The target is a DUF3499 domain-containing protein from Actinomycetota.

Target sequence: MTGRHCSRTGCRAQAVVTLTYDYRDSLVAVGPLSPAPDPHGYDLCAEHDRRLLVPRGWDTVRYGAGPA

Starting binder: SRELDALDNELQAIVARATRVAAAKEKGKDGRRVDELIRKILHLFIEIESDIEDVREKGGSSSEIRRKLRRARRLLRELKNVP

Here is the predicted structure of the unmutated complex.
């Protein structure tokens, strides 16, 4: 495992972002692919990042320059 | 579909309960385990929501959705049991 593939089950695309959760503030933070595997992170390819849904009442915060 | 709406509602309820429980327990002795469990539940949320959308668009069985929901319920029980 390279740790660079999308974490979505069955997806073989290259990961391009890492999600992290702030459950106290009900936020999903999306940023550049972490340089090392993050056990609190979830890696997504561009397609699954585009389709990302967050829990009801949560917000998404995007930081850093994303891929493309 | 009413079935997919019910599954989505159950998923949302699991996440809402898990976040409240995790917030209440994070100051406890096992905060790392709390973080591990809530993270696993939130990863399942992403998987299940994507599966629901796929079934809505392309059709197919809800069996994988139900299996993942059972796992999410087990994780919530574990989270509730953290001291």
């Amino acid at each position: 495992m390279t740790g660079r593939h999308c974490s979505r089950t069955g997806c073989r695309a290259q990961a391009v972002v890492t999600l992290t959760y702030d459950y106290r503030d009900s936020l999903v933070a999306v940023g550049p692919l972490s340089p090392a595997p993050d056990p609190h992170g979830y890696d997504l390819c561009a397609e699954h990042d585009r389709r990302l849904l967050v829990p009801r009442g949560w917000d998404t915060v995007r930081y850093g320059a994303g891929p493309a | 579909s009413r079935e997919l709406d019910a599954l989505d509602n159950e998923l949302q309820a699991i996440v809402a309960r898990a976040t409240r429980v995790a917030a209440a327990k994070e100051k406890g002795k096992d905060g790392r385990r709390v973080d591990e469990l809530i993270r696993k539940i939130l990863h399942l949320f992403i998987e299940i929501e994507s599966d629901i959308e796929d079934v809505r668009e392309k059709g197919g069985s809800s069996s994988e959705i139900r299996r993942k929901l059972r796992r999410a319920r087990r994780l919530l029980r574990e989270l509730k049991n953290v001291p």

All structures and outcomes here are computed, so any statement about binding reflects a prediction and not a measurement.

The first step is R39I+E53L, both on the binder's second helix. R39 lies against the target's P39 and H40 and hydrogen-bonds to the P39 backbone, while E53 rests on the target's L53. The predicted effect is positive, and this becomes the best design so far. I39 packs against the target's Y21 and H40, L53 meets its R51 and L53, and the binder's E57 gains a salt bridge to R51. Both sites probably suit nonpolar side chains, though either edit could account for the gain.

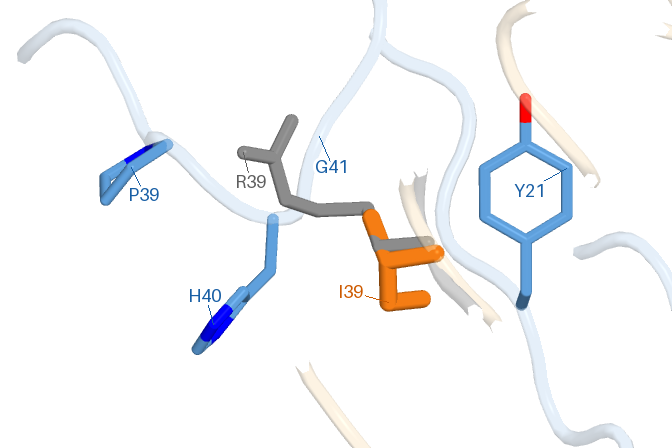
R39I beside the target's Y21, P39, H40 and G41, with the old side chain in gray, the new one in orange and target residues in blue. The close-ups each come from a single predicted structure, whose polar contacts are dashed; some don't hold up in repeat predictions, and the text doesn't count them.

L53P+D54L replaces that new leucine and an aspartate that forms salt bridges with the target's R8 and R51. The pair is predicted to be harmful and is dropped. P53 holds no steady contact, L54 only grazes R51, and the binder's E57 loses its bridge. Proline may distort the helix, and leucine cannot balance the arginines' charge.

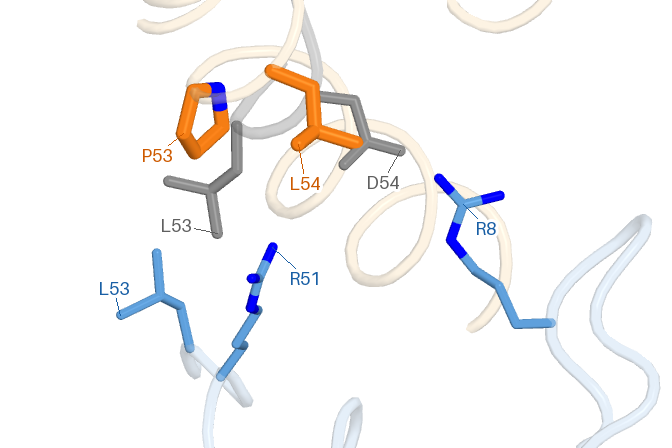
L53P+D54L with the target's R8, R51 and L53.

In L42R+L53M, the binder's L53 changes along with L42, which nestles against the target's Y21 and W58. By the model, this variant is far less likely to bind. It has no reliable pose, so there are no contacts to read, but burying a charge in that aromatic patch is a plausible cause.

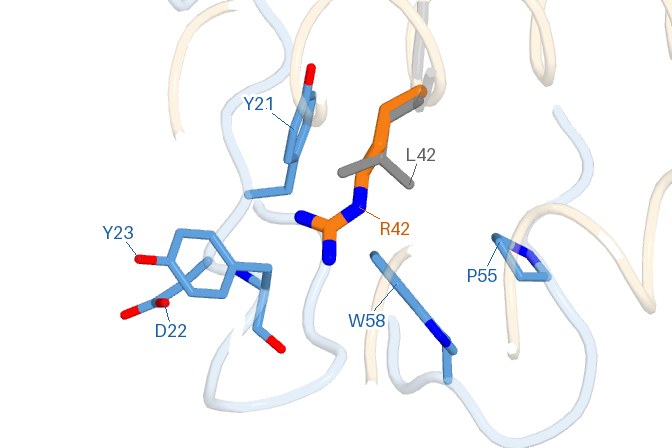
L42R with the target's Y21, D22, Y23, P55 and W58.

H43Y+L53E returns position 53 to glutamate and replaces a histidine that touches the target's Y21 and Y42 and bonds to its G41 backbone. The predicted effect is strongly negative. Y43 keeps those contacts, whereas E53 hardly reaches the target's R51 and L53. Lost packing may contribute, though a poor fit of the larger ring cannot be excluded.

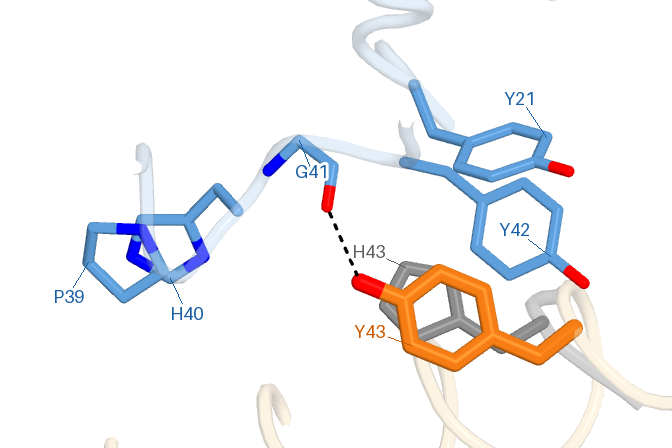
H43Y with the target's Y21, P39, H40, G41 and Y42.

The next step, E47Y+D54T, changes two acids: E47, which lies on the target's R8 and hydrogen-bonds to its T9 and Y42, and D54, the partner of R8 and R51. This is expected to hurt badly. Y47 rests on R8 and T9 and bonds to the target's S7 backbone, but the original hydrogen bonds vanish and T54 makes no lasting contact. This arginine-rich edge seems to want negative charge.

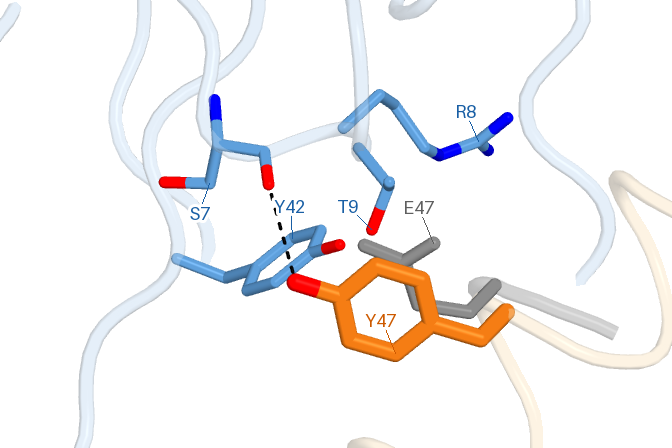
E47Y with the target's S7, R8, T9 and Y42.

L42F+E47K alters the leucine on the target's Y21 and W58 and the glutamate bonded to its T9 and Y42. Binding becomes much less likely, by the model. F42 keeps both aromatic partners and adds the target's Y23, while K47 merely brushes T9 and Y42. Reversing the charge near the target's R8 is the likelier culprit, although the binder's I39 also slips off Y21.

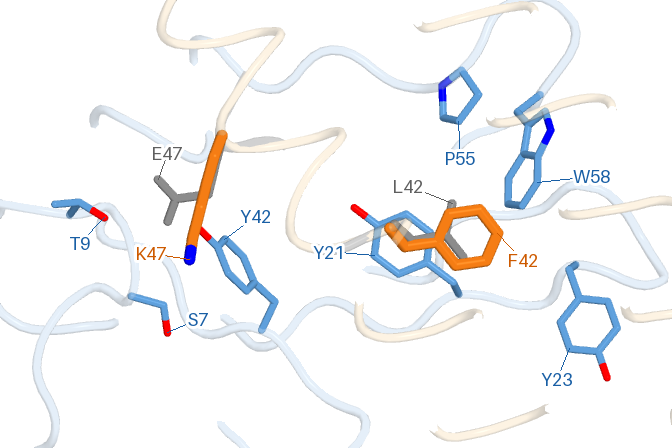
L42F+E47K with the target's S7, T9, Y21, Y23, Y42, P55 and W58.

With L42K+F45I, the same leucine changes alongside F45, which covers the target's V54 and P55. These edits are predicted to be very harmful, and the model cannot place the binder with confidence. As with arginine, a charge at 42 probably clashes with its nonpolar surroundings, and losing the ring at 45 may add to the damage.

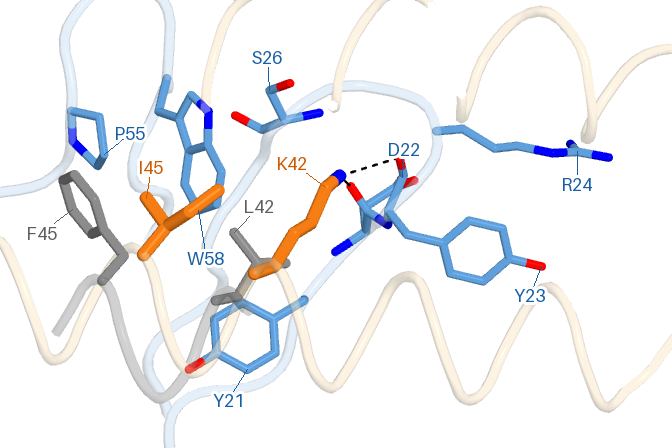
L42K+F45I with the target's Y21, D22, Y23, R24, S26, P55 and W58.

On the first helix, Q12N+T19V edits a glutamine that lies along the target's R56 and bonds to its backbone, and a threonine in light contact with its Y23 and W58. The change is predicted to be harmless, but brings no gain and is not kept. N12 preserves the bond and V19 stays at the margin, so a shorter amide apparently serves as well.

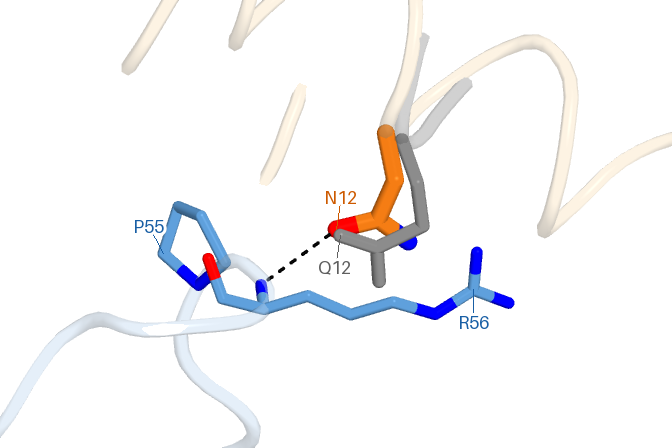
Q12N with the target's P55 and R56.

Q12L+D54N again replaces the glutamine on the target's R56, together with the aspartate bridging its R8 and R51. A large negative effect is predicted. Both new residues fall almost out of contact. Leucine's side chain cannot hydrogen-bond, and asparagine has aspartate's shape without its charge, so either loss could matter.

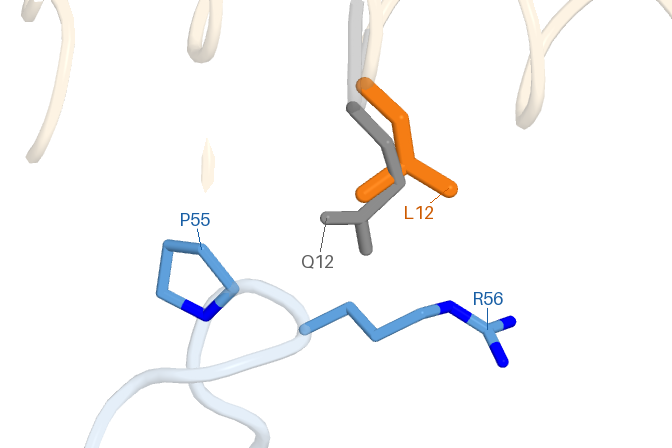
Q12L with the target's P55 and R56.

Q12R+F45N pairs another edit opposite the target's R56 with one at the ring over its V54 and P55. The model expects this to hurt considerably. R12 puts a positive charge beside R56 and loses the backbone bond, while N45 only skims the target's L53, V54 and P55. Repulsion and poorer nonpolar cover probably both contribute.

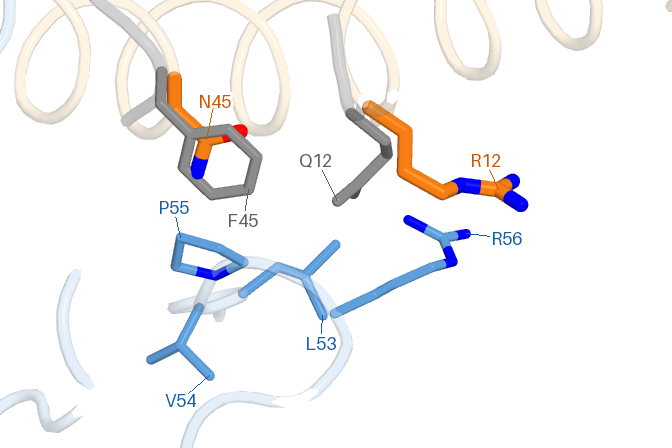
Q12R+F45N with the target's L53, V54, P55 and R56.

A22Y+I46M edits the first helix's A22, against the target's Y23, and the second helix's I46, against its Y42. The result is far less likely to bind, by the model. Y22 still meets Y23, and M46 reaches the target's Y21 and L52 as well as Y42. The binder's E47 loses its bond to the T9 backbone, but the contacts do not explain so large a drop.

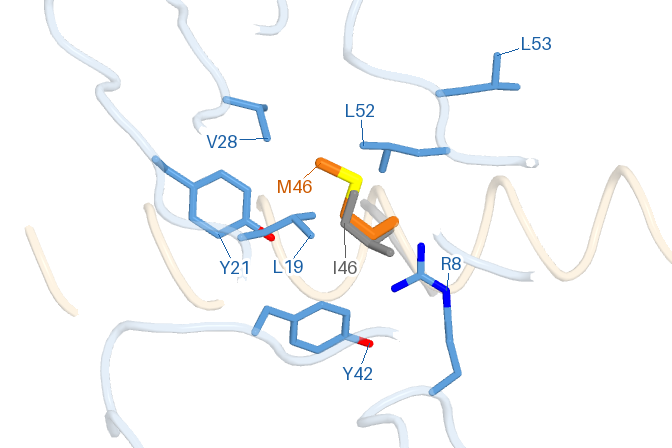
I46M with the target's R8, L19, Y21, V28, Y42, L52 and L53.

D35H+E49A removes two acids from the second helix, one hydrogen-bonded to the target's Y23 and the other just within reach of its L53. This is predicted to be helpful, so it becomes the best design so far. H35 settles against the target's H40, and A49 against its L53. The binder's D8 now bridges to the target's R56, and its E26 and H43 bond to Y23 and Y21 respectively, although its E47 loses bonds to Y42 and the T9 backbone. A slight reseating of the binder may be responsible, with neither edit tested alone.

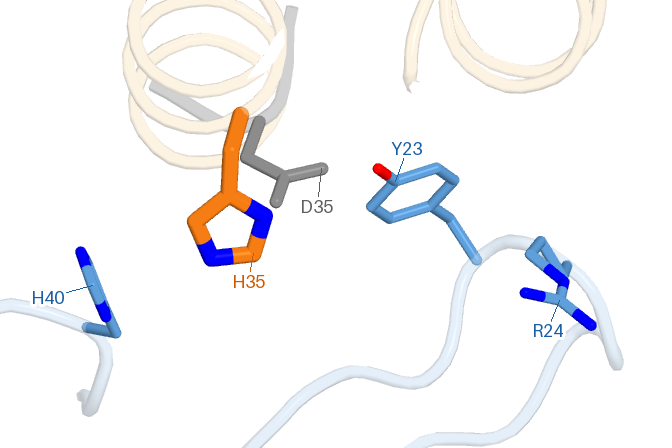
D35H with the target's Y23, R24 and H40.

From this new base, E36D+F45Y shortens a glutamate with no steady target contact and adds a hydroxyl to the ring over the target's V54 and P55. The predicted effect is neutral, and neither edit is kept. D36 bonds to the target's H40, and Y45 retains the packing while bonding to the V54 backbone. These bonds may only replace ones otherwise made with water.

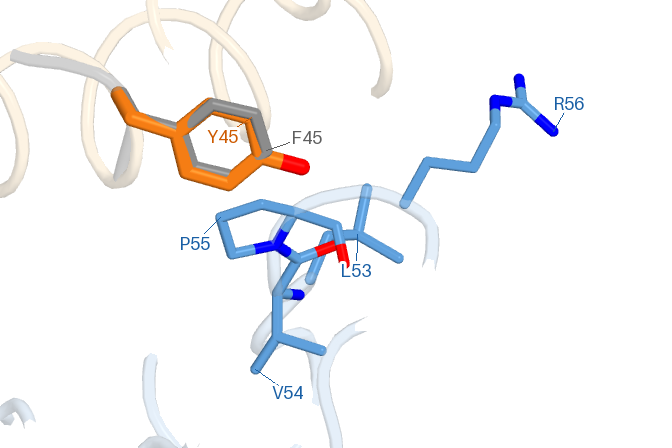
F45Y with the target's L53, V54, P55 and R56.

V21L+F45Y combines the same ring edit with one at a first-helix valine that stays clear of the target. It is expected neither to help nor to hurt. L21 remains uninvolved, and Y45 repeats its backbone bond and also touches the target's L53, suggesting that the two rings are interchangeable here.

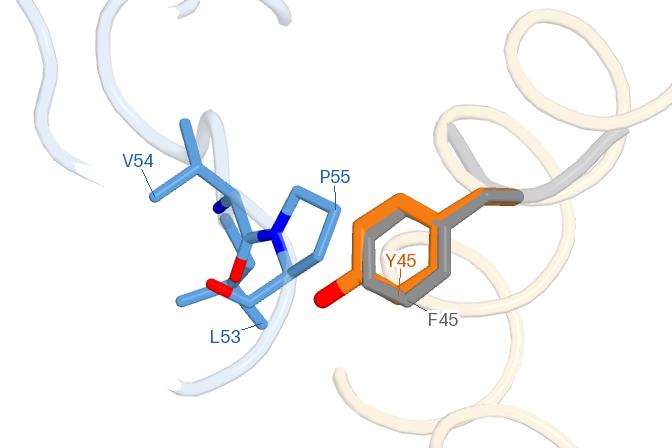
F45Y with the target's L53, V54 and P55.

In A23G+F45N, the binder gives up an alanine that brushes the target's Y23 and R24, plus the ring on its V54 and P55. The predicted effect is negative. N45 holds P55 but lets go of V54, and G23 only grazes Y23. A small polar residue probably covers this patch poorly, and glycine may also loosen the first helix.

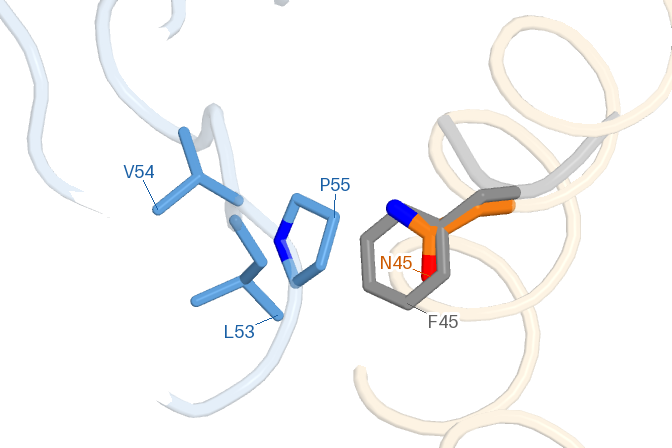
F45N with the target's L53, V54 and P55.

A22L+I46L enlarges the alanine on the target's Y23 and reshapes the isoleucine, which now sits among its L19, Y21, Y42 and L52. The model predicts serious harm. L22 stays on Y23, but L46 keeps only L19 and Y42, and the binder's H35 shifts from the target's H40 to its Y23 and R24. Crowding at 22 or a poorer fit at 46 could be at work; these positions only ever change together.

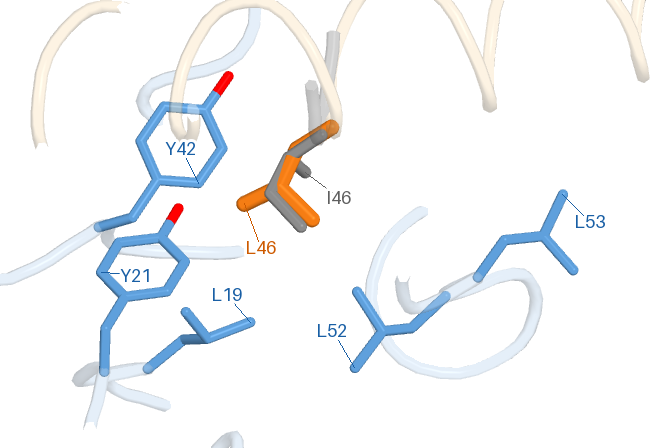
I46L with the target's L19, Y21, Y42, L52 and L53.

D30N+F45Y changes a loop aspartate away from the interface and, again, the ring over the target's V54 and P55. The pair is predicted to be harmless, without benefit, and is set aside. N30 finds no partner and Y45 bonds to the V54 backbone, which again suggests that the ring matters more than the hydroxyl.

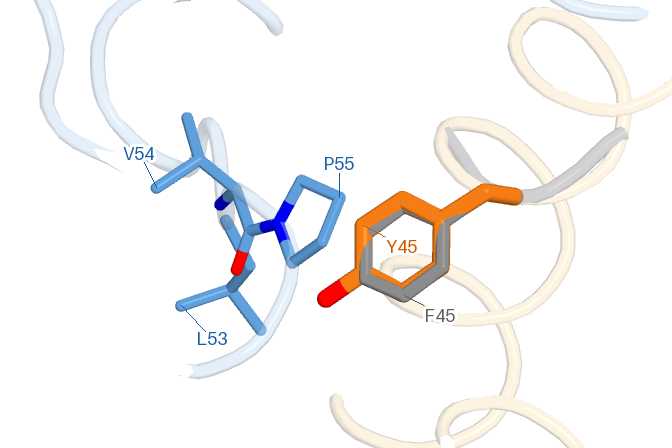
F45Y with the target's L53, V54 and P55.

The best design overall carries D35H+R39I+E49A+E53L. It has a confidently modelled interface and is predicted to be far more likely to bind than the starting binder.

Final binder: SRELDALDNELQAIVARATRVAAAKEKGKDGRRVHELIIKILHLFIEIASDILDVREKGGSSSEIRRKLRRARRLLRELKNVP

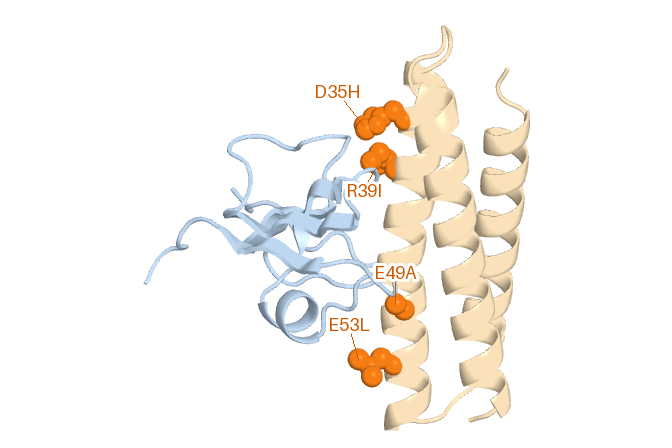
The final complex, with the target in pale blue, the binder in pale orange and the side chains that differ from the start as orange spheres.

Bearing in mind that every edit came paired with another, the predictions favor a nonpolar face on the binder's second helix. I39, L42 and I46 cover the target's surface around Y21, Y42 and W58, and phenylalanine or tyrosine at 45 covers its V54 and P55. The binder's A49 and L53 meet the target's L53, with histidines at 35 and 43 against its H40 and tyrosines.

Around that core, the predictions favor acids facing the target's arginines: the binder's E47, D51, D54 and E57 near R8 and R51, its E26 at R24, and its D8 at R56. An amide at binder position 12 supplies the bond to the R56 backbone. They argue against positive charge at binder positions 12, 42 and 47, removing the acid at 54 or the ring at 45, proline at 53, and enlarging A22 while replacing I46.